The nanobody studied here covers a patch of bacterial saccharopine dehydrogenase where a helix ends, turns through a short proline-bearing loop and continues as a strand, with another helix and loop alongside. This surface mixes charged and nonpolar side chains with exposed backbone. All the structures and binding outcomes that follow, however reasonable they look, are computed predictions rather than measurements.

Target sequence: MRVLVIGAGVTGANVLKQLQKNPAIEIVTADPRQEHHAVKEGIIDKVDIHEVLTPLTLKTVLDRTRPDLVLLAMAAEDMGLGKAPGIEILADALKQEISALSMVPVIEVTRVRR

Starting nanobody: DVQLVESGGGLVQAGGSLRLSCAASGFTVSRAALYWGRQAPGKGREWVSGIIAGDGSTYYADSVKGRFTISRDNAKNTLYLQMNNLKPEDTALYYCARRANPLGPAFYWGQGTQVTVSS

Modelled complex:
Amino acid sequence: MRVLVIGAGVTGANVLKQLQKNPAIEIVTADPRQEHHAVKEGIIDKVDIHEVLTPLTLKTVLDRTRPDLVLLAMAAEDMGLGKAPGIEILADALKQEISALSMVPVIEVTRVRR
Amino acid sequence: DVQLVESGGGLVQAGGSLRLSCAASGFTVSRAALYWGRQAPGKGREWVSGIIAGDGSTYYADSVKGRFTISRDNAKNTLYLQMNNLKPEDTALYYCARRANPLGPAFYWGQGTQVTVSS
Repeated sequence: MRVLVIGAGVTGANVLKQLQKNPAIEIVTADPRQEHHAVKEGIIDKVDIHEVLTPLTLKTVLDRTRPDLVLLAMAAEDMGLGKAPGIEILADALKQEISALSMVPVIEVTRVRR
Repeated sequence: DVQLVESGGGLVQAGGSLRLSCAASGFTVSRAALYWGRQAPGKGREWVSGIIAGDGSTYYADSVKGRFTISRDNAKNTLYLQMNNLKPEDTALYYCARRANPLGPAFYWGQGTQVTVSS
């Protein structure tokens, strides 16, 4: 089973720790940023894919990674959309569109308690 | 660049104890999820234990819970498996492993160390 984790920030790091408990799960991480909380904290060595996940890039990313499940673990600020007012609404709209278009199951992950 | 070298295997009587070592190079053991697996003759590979990166939470297969303990020594860059109350069914080639990029090899593996448990 292959899981694509979108986001290597705080939420993504917590998801990655849980997935690492099962070595039978293949883990692919995607985060377009240059610096990642999960890498800084030593949870993963590096991010595997630096492309931004949007409705437009979705098919290419899924074809490249061929996951069985997608976990959206990015906050608005983690999606590379800047910090302008209203960015959270745009981020939510993009996540909703990604979930609607995906041929692979997509689960949104909000902040995960330990 | 990543290298994993197991040692500490051998012949031991049932009920005995053994500690396996996995010397790591090319990465820091605290920054990677690390695992022990084993393969008995004529059987598929089985995961035995793991330790996650960062906080070092551990897990164990049901068949070894309470008998085996995974640990790491960051100063020596080494992963350990303490095996107590060994049984003949624990006889296997034991491997340590590290997750790799799934777009390449899924895991980096060591060459393995043989553990043989006699009755």

Residues are numbered sequentially along each chain, not by an antibody scheme. Every swap is made in the nanobody's binding loops (CDRs), on the current lead, which is at first the starting design. Residues belong to the nanobody unless marked as the target's.

Problem: What happens on swapping arginine 99 to histidine in CDR3?

Solution: The modelled interface deteriorates sharply. Arg99 hydrogen-bonds to the backbone of target Asn22 and Ile25 and rests against target Ile27, whereas the His99 design has no reliable placement. Histidine is probably too short to reach those backbone groups.

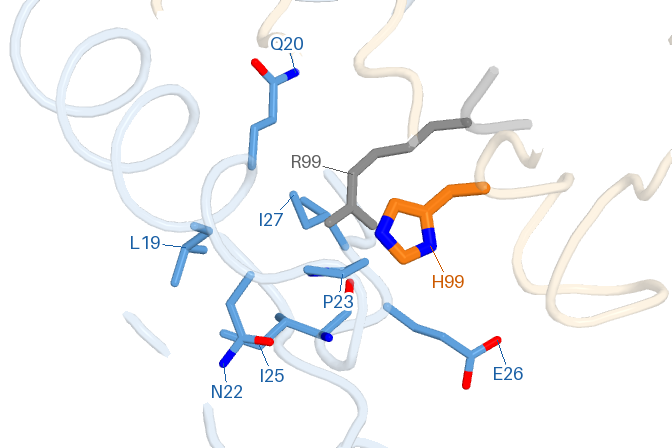
Arginine 99 to histidine near target Asn22, Ile25 and Ile27, with the old side chain gray, the new one orange and the target's residues blue. Here and below, any dashes link polar atoms that lie close in one sampled model; the description keeps to bonds found in a majority of the models.

Problem: How does the design fare with tyrosine 35 to threonine in CDR1?

Solution: It is inferior by the score. Tyr35 lies against target Pro23 and hydrogen-bonds to the backbone of target Gln20. With Thr35 the pose is uncertain, presumably because threonine keeps a hydroxyl but lacks the ring that holds it out toward the target.

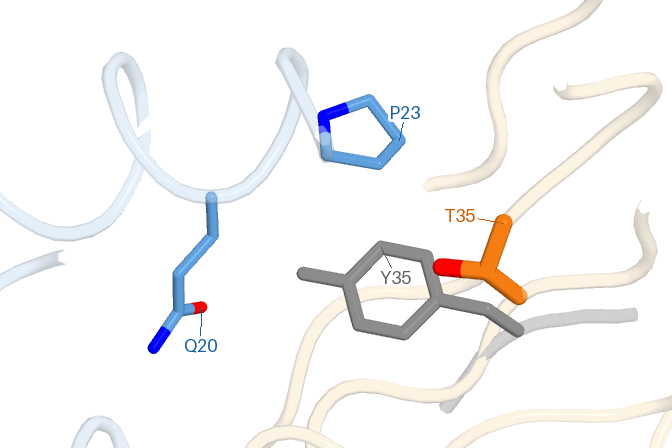
Tyrosine 35 to threonine beside target Gln20 and Pro23.

Problem: What comes of combining arginine 31 to valine in CDR1, alanine 53 to tryptophan and aspartate 55 to glutamine in CDR2, and proline 102 to tyrosine in CDR3?

Solution: The calculation disfavors the combination. In the current lead, Arg31 hydrogen-bonds to the backbone of target Val39, Ala53 touches target Ile43, Asp55 forms a salt bridge with target Lys17, and Pro102 meets target Val28. The variant yields no dependable pose, and no single swap can be blamed.

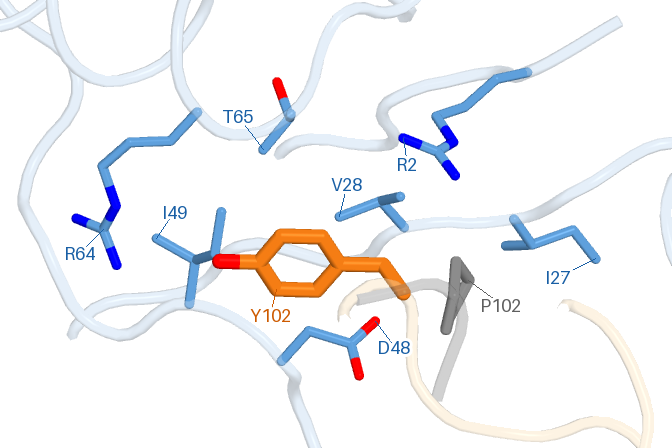
Proline 102 to tyrosine among target Arg2, Val28, Asp48 and Ile49.

Problem: What is the effect of serine 57 to tryptophan in CDR2?

Solution: The modelled interface improves, and this design becomes the current lead. Ser57 has no lasting contact, but Trp57 lies against target Lys21, whose long hydrocarbon stem plausibly suits a broad ring. Elsewhere, Arg98 gains a salt bridge with target Asp45, while Ile52 loses touch with target Lys17.

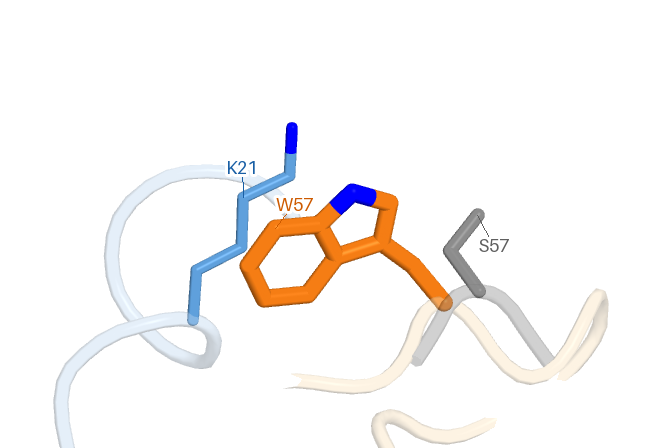
Serine 57 to tryptophan next to target Lys21.

Problem: How do arginine 31 to lysine, aspartate 55 to glutamate, tyrosine 59 to phenylalanine and proline 102 to threonine, spread over all three CDRs, perform together?

Solution: The design is superior by the score, so all four carry forward. Position 31, by now against target Gly42, stays there, position 59 stays on target Pro23, and position 55 has no stable partner in either design.

The larger change is in CDR3. Pro102 rests on target Glu26, Ile27 and Val28, its backbone hydrogen-bonded to target Arg2. Thr102 instead meets target Lys46 and bonds through its backbone to target Asp48, while Asn101 gains target Ile44 and Leu103 gains target Val28. This rearrangement may help, but no swap is tested alone.

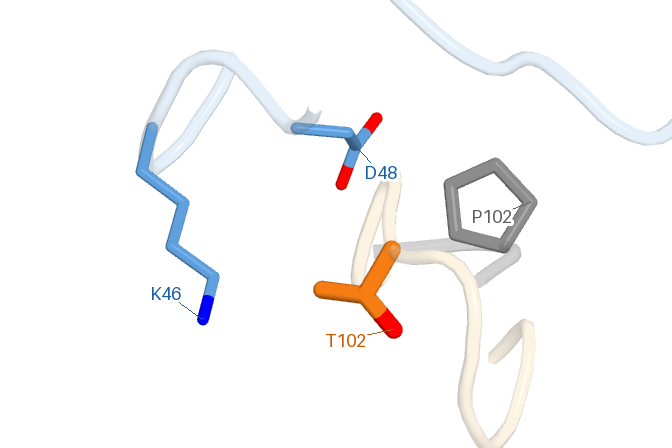
Proline 102 to threonine near target Lys46 and Asp48, with the old binder laid onto the new pose.

Problem: What does arginine 99 to alanine do in CDR3?

Solution: The calculation strongly disfavors it. Arg99 touches target Gln20 and Ile27 and bonds to the backbone of target Asn22 and Ile25. A methyl group cannot supply those hydrogen bonds, which likely explains why the Ala99 design finds no convincing pose.

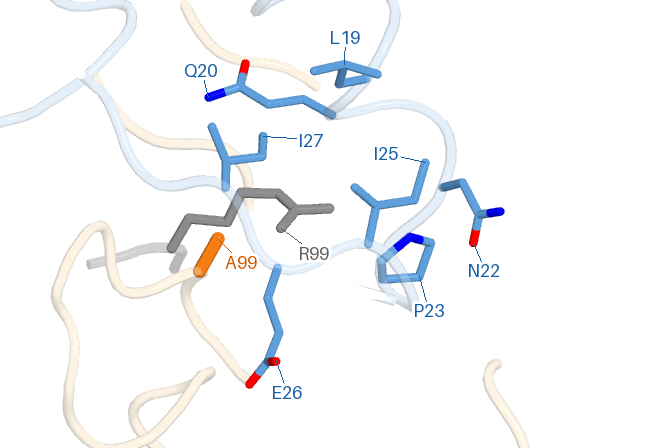
Arginine 99 to alanine with target Gln20, Asn22, Ile25 and Ile27.

Problem: How does phenylalanine 107 to tryptophan in CDR3 compare?

Solution: It is about level by the score, and Phe107 stays. Both rings rest on target Pro23, so the larger one seems to find nothing more to cover.

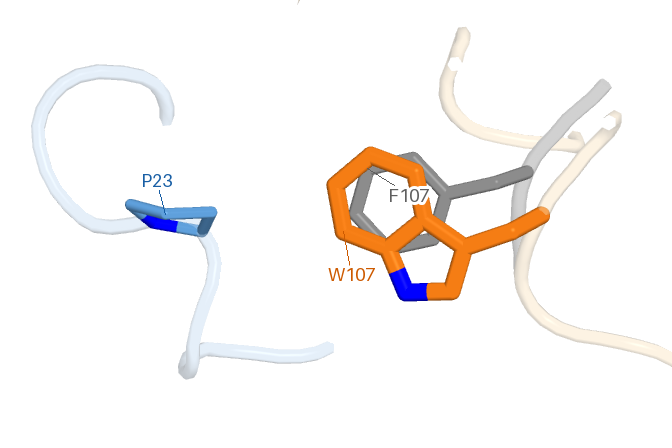
Phenylalanine 107 to tryptophan beside target Pro23.

Problem: What follows from leucine 103 to aspartate in CDR3?

Solution: The modelled interface deteriorates. Leu103 sits against target Val28 and Thr65, while Asp103 only grazes target Arg64. A nearby opposite charge apparently does not repay the lost nonpolar contact.

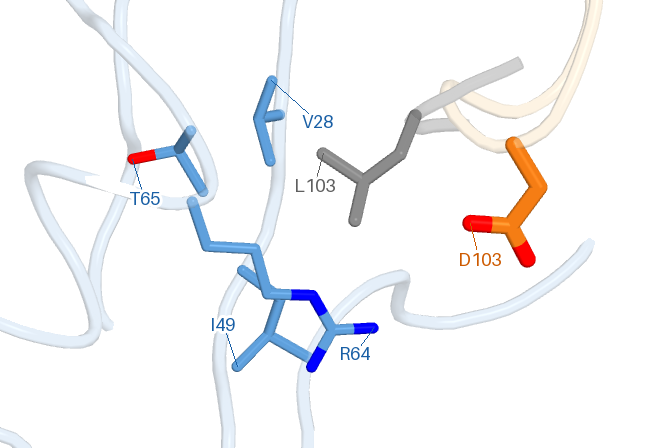
Leucine 103 to aspartate among target Val28, Ile49, Arg64 and Thr65.

Problem: What results from pairing arginine 99 to leucine with asparagine 101 to proline in CDR3?

Solution: The pair is far inferior by the score. The lead has Arg99 bonded to the backbone of target Asn22 and Ile25, and Asn101 against target Ile44, but the variant cannot be placed reliably. Losing arginine could suffice, given the earlier swaps there, though proline's share is unknown.

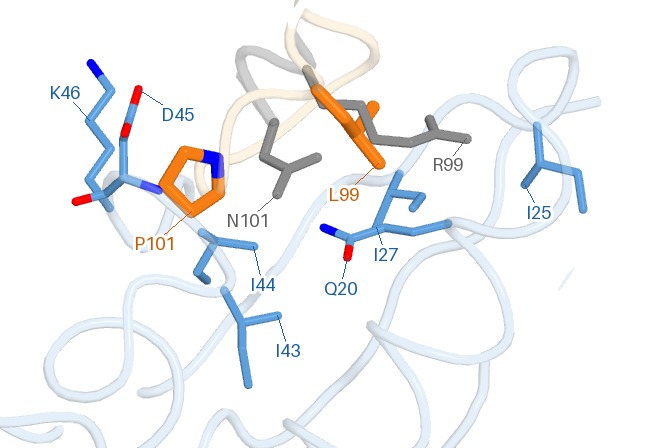
Arginine 99 to leucine and asparagine 101 to proline near target Ile25, Ile27 and Ile44, with the variant laid onto the earlier design's pose.

Problem: How does the design respond to glycine 104 to proline in CDR3?

Solution: The calculation favors it, making it the current lead. Gly104 has no persistent contact and Pro104 merely brushes target Arg2, but neighbouring Pro105 now settles on target Arg2, Glu26 and Val28. Proline may stiffen the loop in a shape that fits this sheet surface. Meanwhile, Arg99 loses contact with target Gln20, and Asn101 with target Ile44.

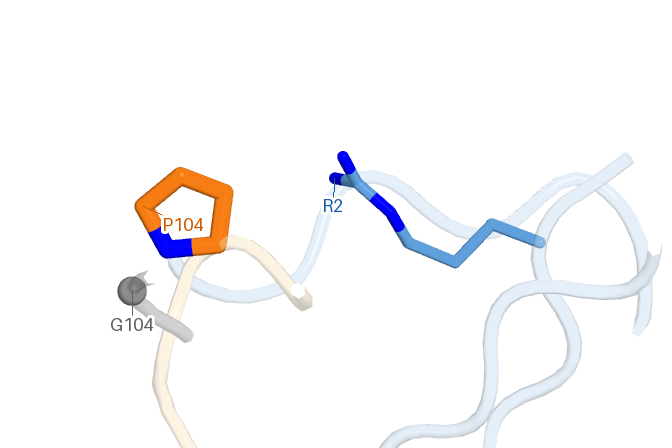
Glycine 104 to proline next to target Arg2.

Problem: What is the joint effect of alanine 33 to glutamate in CDR1, phenylalanine 59 to aspartate in CDR2, and arginine 98 to lysine and threonine 102 to arginine in CDR3?

Solution: The modelled interface deteriorates greatly, leaving no trustworthy pose. In the lead, Ala33 touches target Gln20, Phe59 covers target Pro23, Arg98 pairs with target Asp45, and Thr102 skims target Asp48. Placing charges at the close-fitting positions 33 and 59 may be costly, but the four effects cannot be separated.

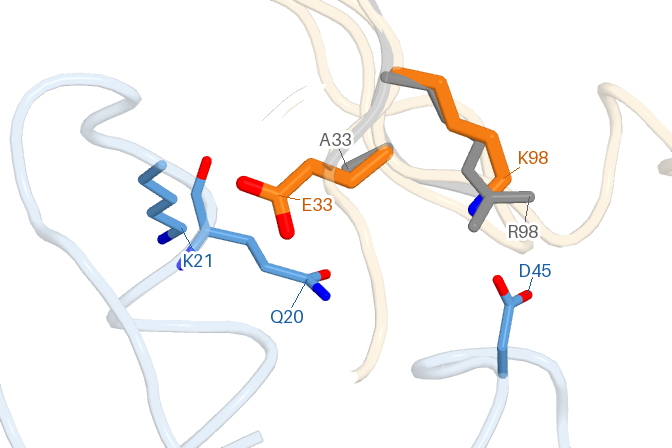
Alanine 33 to glutamate and arginine 98 to lysine near target Gln20, Lys21 and Asp45, with the variant laid onto the earlier design's pose.

Problem: Where does isoleucine 52 to serine in CDR2 leave the design?

Solution: The calculation has no clear preference, so Ile52 remains. Ile52 touches target Gln20 and Lys21, and Ser52 holds neither. However, Trp57 gains target Gln20, and both Glu55 and Trp57 gain hydrogen bonds with target Lys17, while Lys31 leaves target Gly42. The CDR2 neighbours seem to compensate for the smaller side chain.

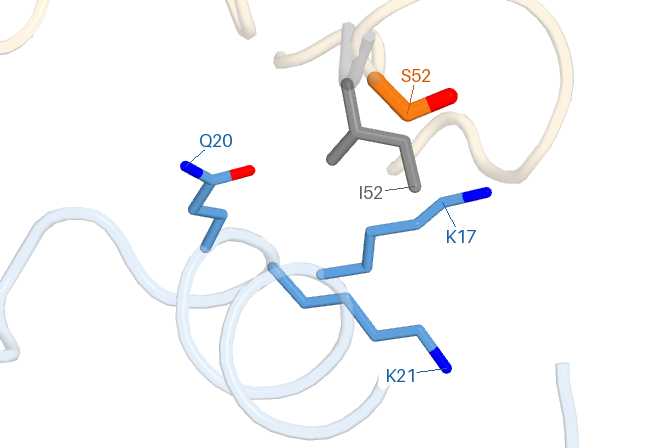
Isoleucine 52 to serine with target Lys17, Gln20 and Lys21.

Problem: What happens with proline 105 to glutamine in CDR3?

Solution: The design is inferior by the score. Pro105 spans target Arg2, Glu26 and Val28. Gln105 keeps only Glu26 of these and adds a hydrogen bond to the backbone of target Ile27, which appears to be worth less than the ring's fit.

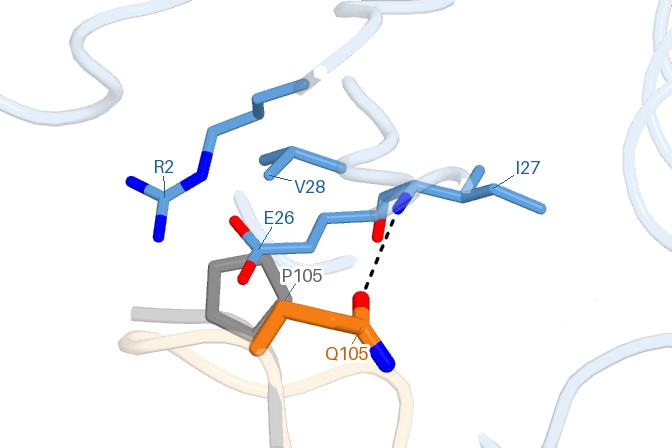
Proline 105 to glutamine near target Arg2, Glu26, Ile27 and Val28.

Problem: How does phenylalanine 59 to leucine in CDR2 fare?

Solution: It is roughly equal by the score, and the lead keeps Phe59. Either side chain rests on target Pro23, suggesting that nonpolar contact is enough here. Arg99 regains target Gln20, and Asn101 engages target Ile44 and Lys46, without a net benefit.

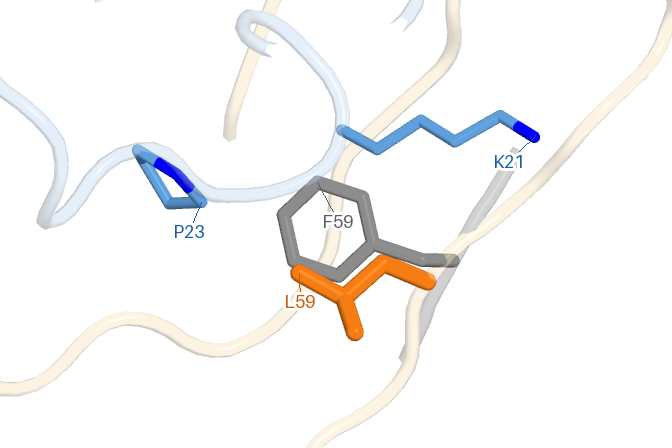
Phenylalanine 59 to leucine beside target Lys21 and Pro23.

Problem: What is the result of proline 105 to leucine in CDR3?

Solution: The calculation disfavors it. Leu105 gives up proline's contacts with target Arg2 and Val28, lying instead on target Ala24 and Glu26, with a backbone hydrogen bond to the latter. Lys31, Arg99 and Asn101 gain contacts, but Leu103 loses target Thr65. Since polar and nonpolar replacements both fall short, proline's shape is probably what matters.

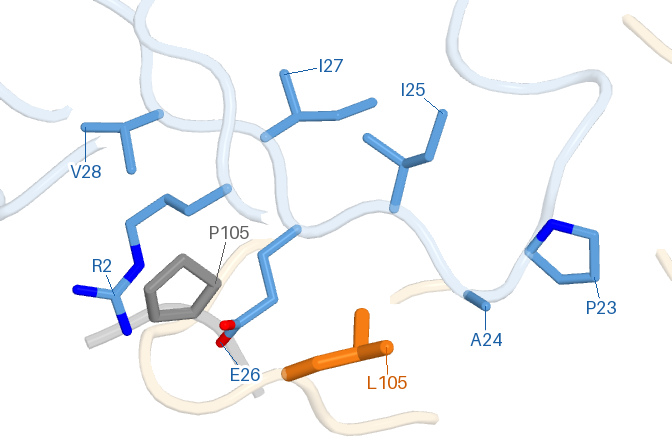
Proline 105 to leucine among target Arg2, Ala24, Glu26 and Val28.

Problem: What comes of lysine 31 to threonine and tyrosine 35 to methionine in CDR1, with phenylalanine 59 to valine in CDR2 and proline 105 to glutamine in CDR3?

Solution: This design is far inferior by the score, and its placement is uncertain. The swaps replace residues touching target Gly42 (Lys31), Gln20 (Tyr35), Pro23 (Tyr35 and Phe59) and the target's sheet (Pro105). Gln105 is already disfavored alone, and losing Tyr35 plausibly adds to the cost.

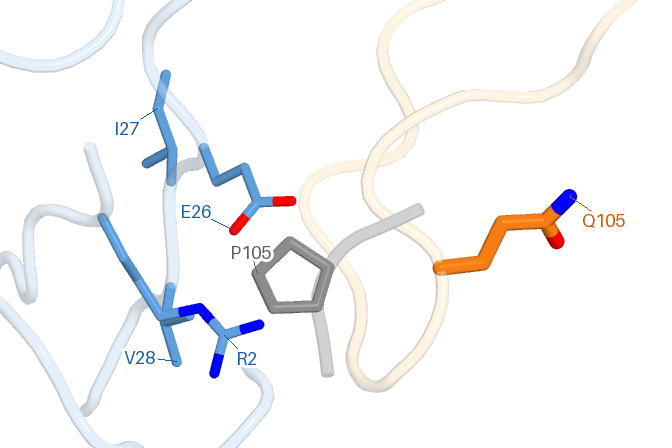
Proline 105 to glutamine with target Arg2, Glu26, Ile27 and Val28.

Problem: What does tyrosine 35 to glutamine do in CDR1?

Solution: The modelled interface deteriorates severely, and no dependable pose emerges. Glutamine can donate hydrogen bonds, but it seemingly cannot copy the way Tyr35 reaches the backbone of target Gln20 while laying a ring on target Pro23.

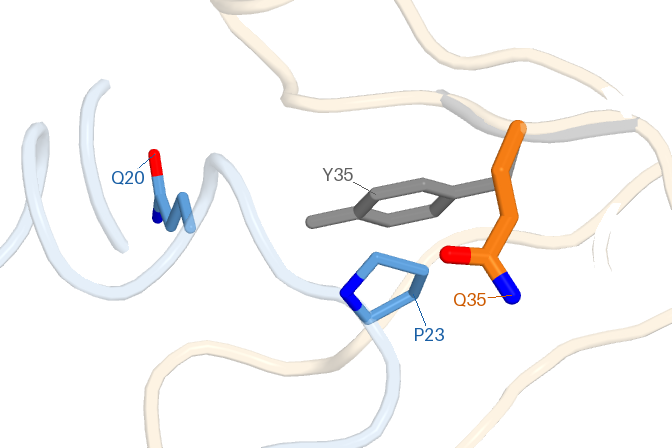
Tyrosine 35 to glutamine near target Gln20 and Pro23, with the variant laid onto the earlier design's pose.

Problem: How does leucine 103 to threonine in CDR3 compare?

Solution: It is disfavored by the calculation. Leu103 now nestles among target Val28, Ile49, Arg64 and Thr65, whereas Thr103 only skims target Val28, Asp48 and Arg64. Asn101 recovers target Ile44, but threonine is probably too short and polar to fill leucine's place.

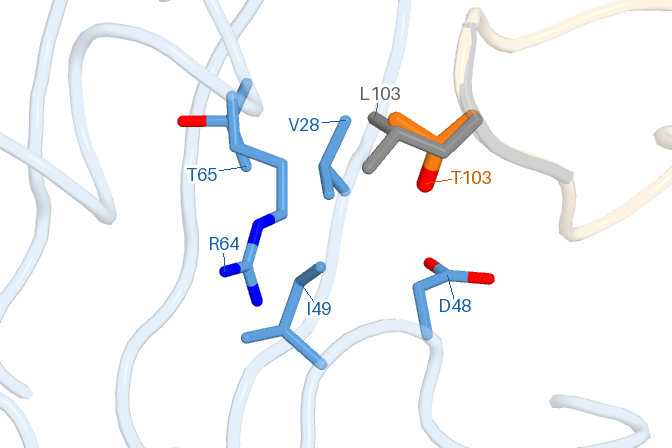
Leucine 103 to threonine among target Val28, Asp48, Ile49, Arg64 and Thr65.

Problem: What follows from lysine 31 to glycine in CDR1 together with glycine 54 to arginine in CDR2?

Solution: The modelled interface improves, and both swaps enter the current lead. Lys31 rests on target Gly42, while Gly31 lightly touches target Glu41, Gly42 and Ile43. Gly54 has no stable partner, but Arg54 forms a salt bridge with target Glu41. Ile52, Ala53 and Trp57 also gain contact with target Lys17. The new charge pair is a plausible cause, although neither swap is tested separately.

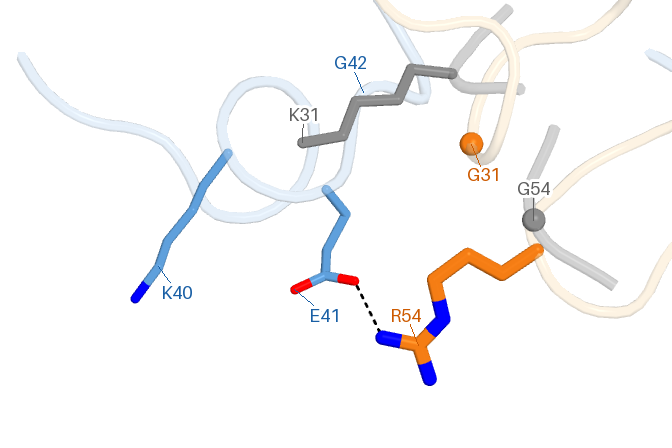
Lysine 31 to glycine and glycine 54 to arginine near target Lys40, Glu41 and Gly42.

This last design is the best overall, far superior to the start by the score, and its interface is predicted with confidence. It differs from the start by Gly31, Arg54, Glu55, Trp57, Phe59, Thr102 and Pro104.

Final nanobody: DVQLVESGGGLVQAGGSLRLSCAASGFTVSGAALYWGRQAPGKGREWVSGIIAREGWTFYADSVKGRFTISRDNAKNTLYLQMNNLKPEDTALYYCARRANTLPPAFYWGQGTQVTVSS

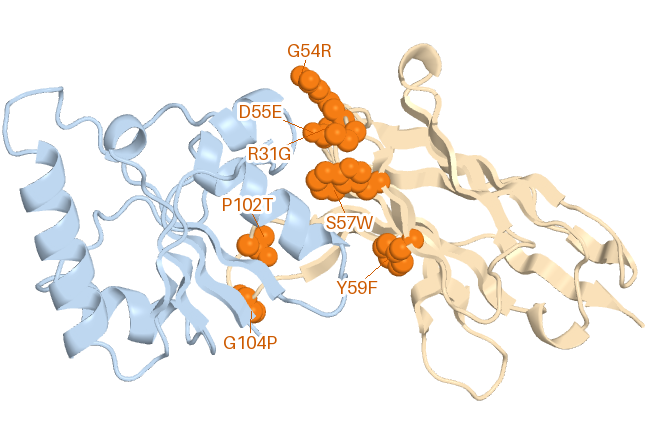
The whole final complex, with the target pale blue, the binder pale orange and the side chains that differ from the start as orange spheres.

Above all, the predictions favor a binder that grips the target's turn from Gln20 to Ile25. That calls for arginine at 99, long enough to hydrogen-bond to the exposed backbone, and tyrosine at 35, with its ring on target Pro23 and its hydroxyl at the backbone of target Gln20. Framework Trp47, Phe59 and Phe107 surround the same proline, and leucine at 59 or tryptophan at 107 serves about equally well.

On the target's sheet and its surroundings, the predictions favor a nonpolar, conformationally restricted CDR3, with leucine at 103 and prolines at 104 and 105. Along the target helix bearing Lys17 and Lys21, they favor tryptophan at 57, while position 52 tolerates serine. The final model also pairs Arg54 with target Glu41, Glu55 with target Lys17 and Arg98 with target Asp45, though the separate worth of these salt bridges is untested.

The swaps to avoid, by these predictions, are those that replace Arg99 or Tyr35, put a short polar residue at 103, or trade Pro105 for a flexible side chain, even one that adds a hydrogen bond. Acidic residues at 33 and 59 are also suspect, but only on the evidence of a combined design.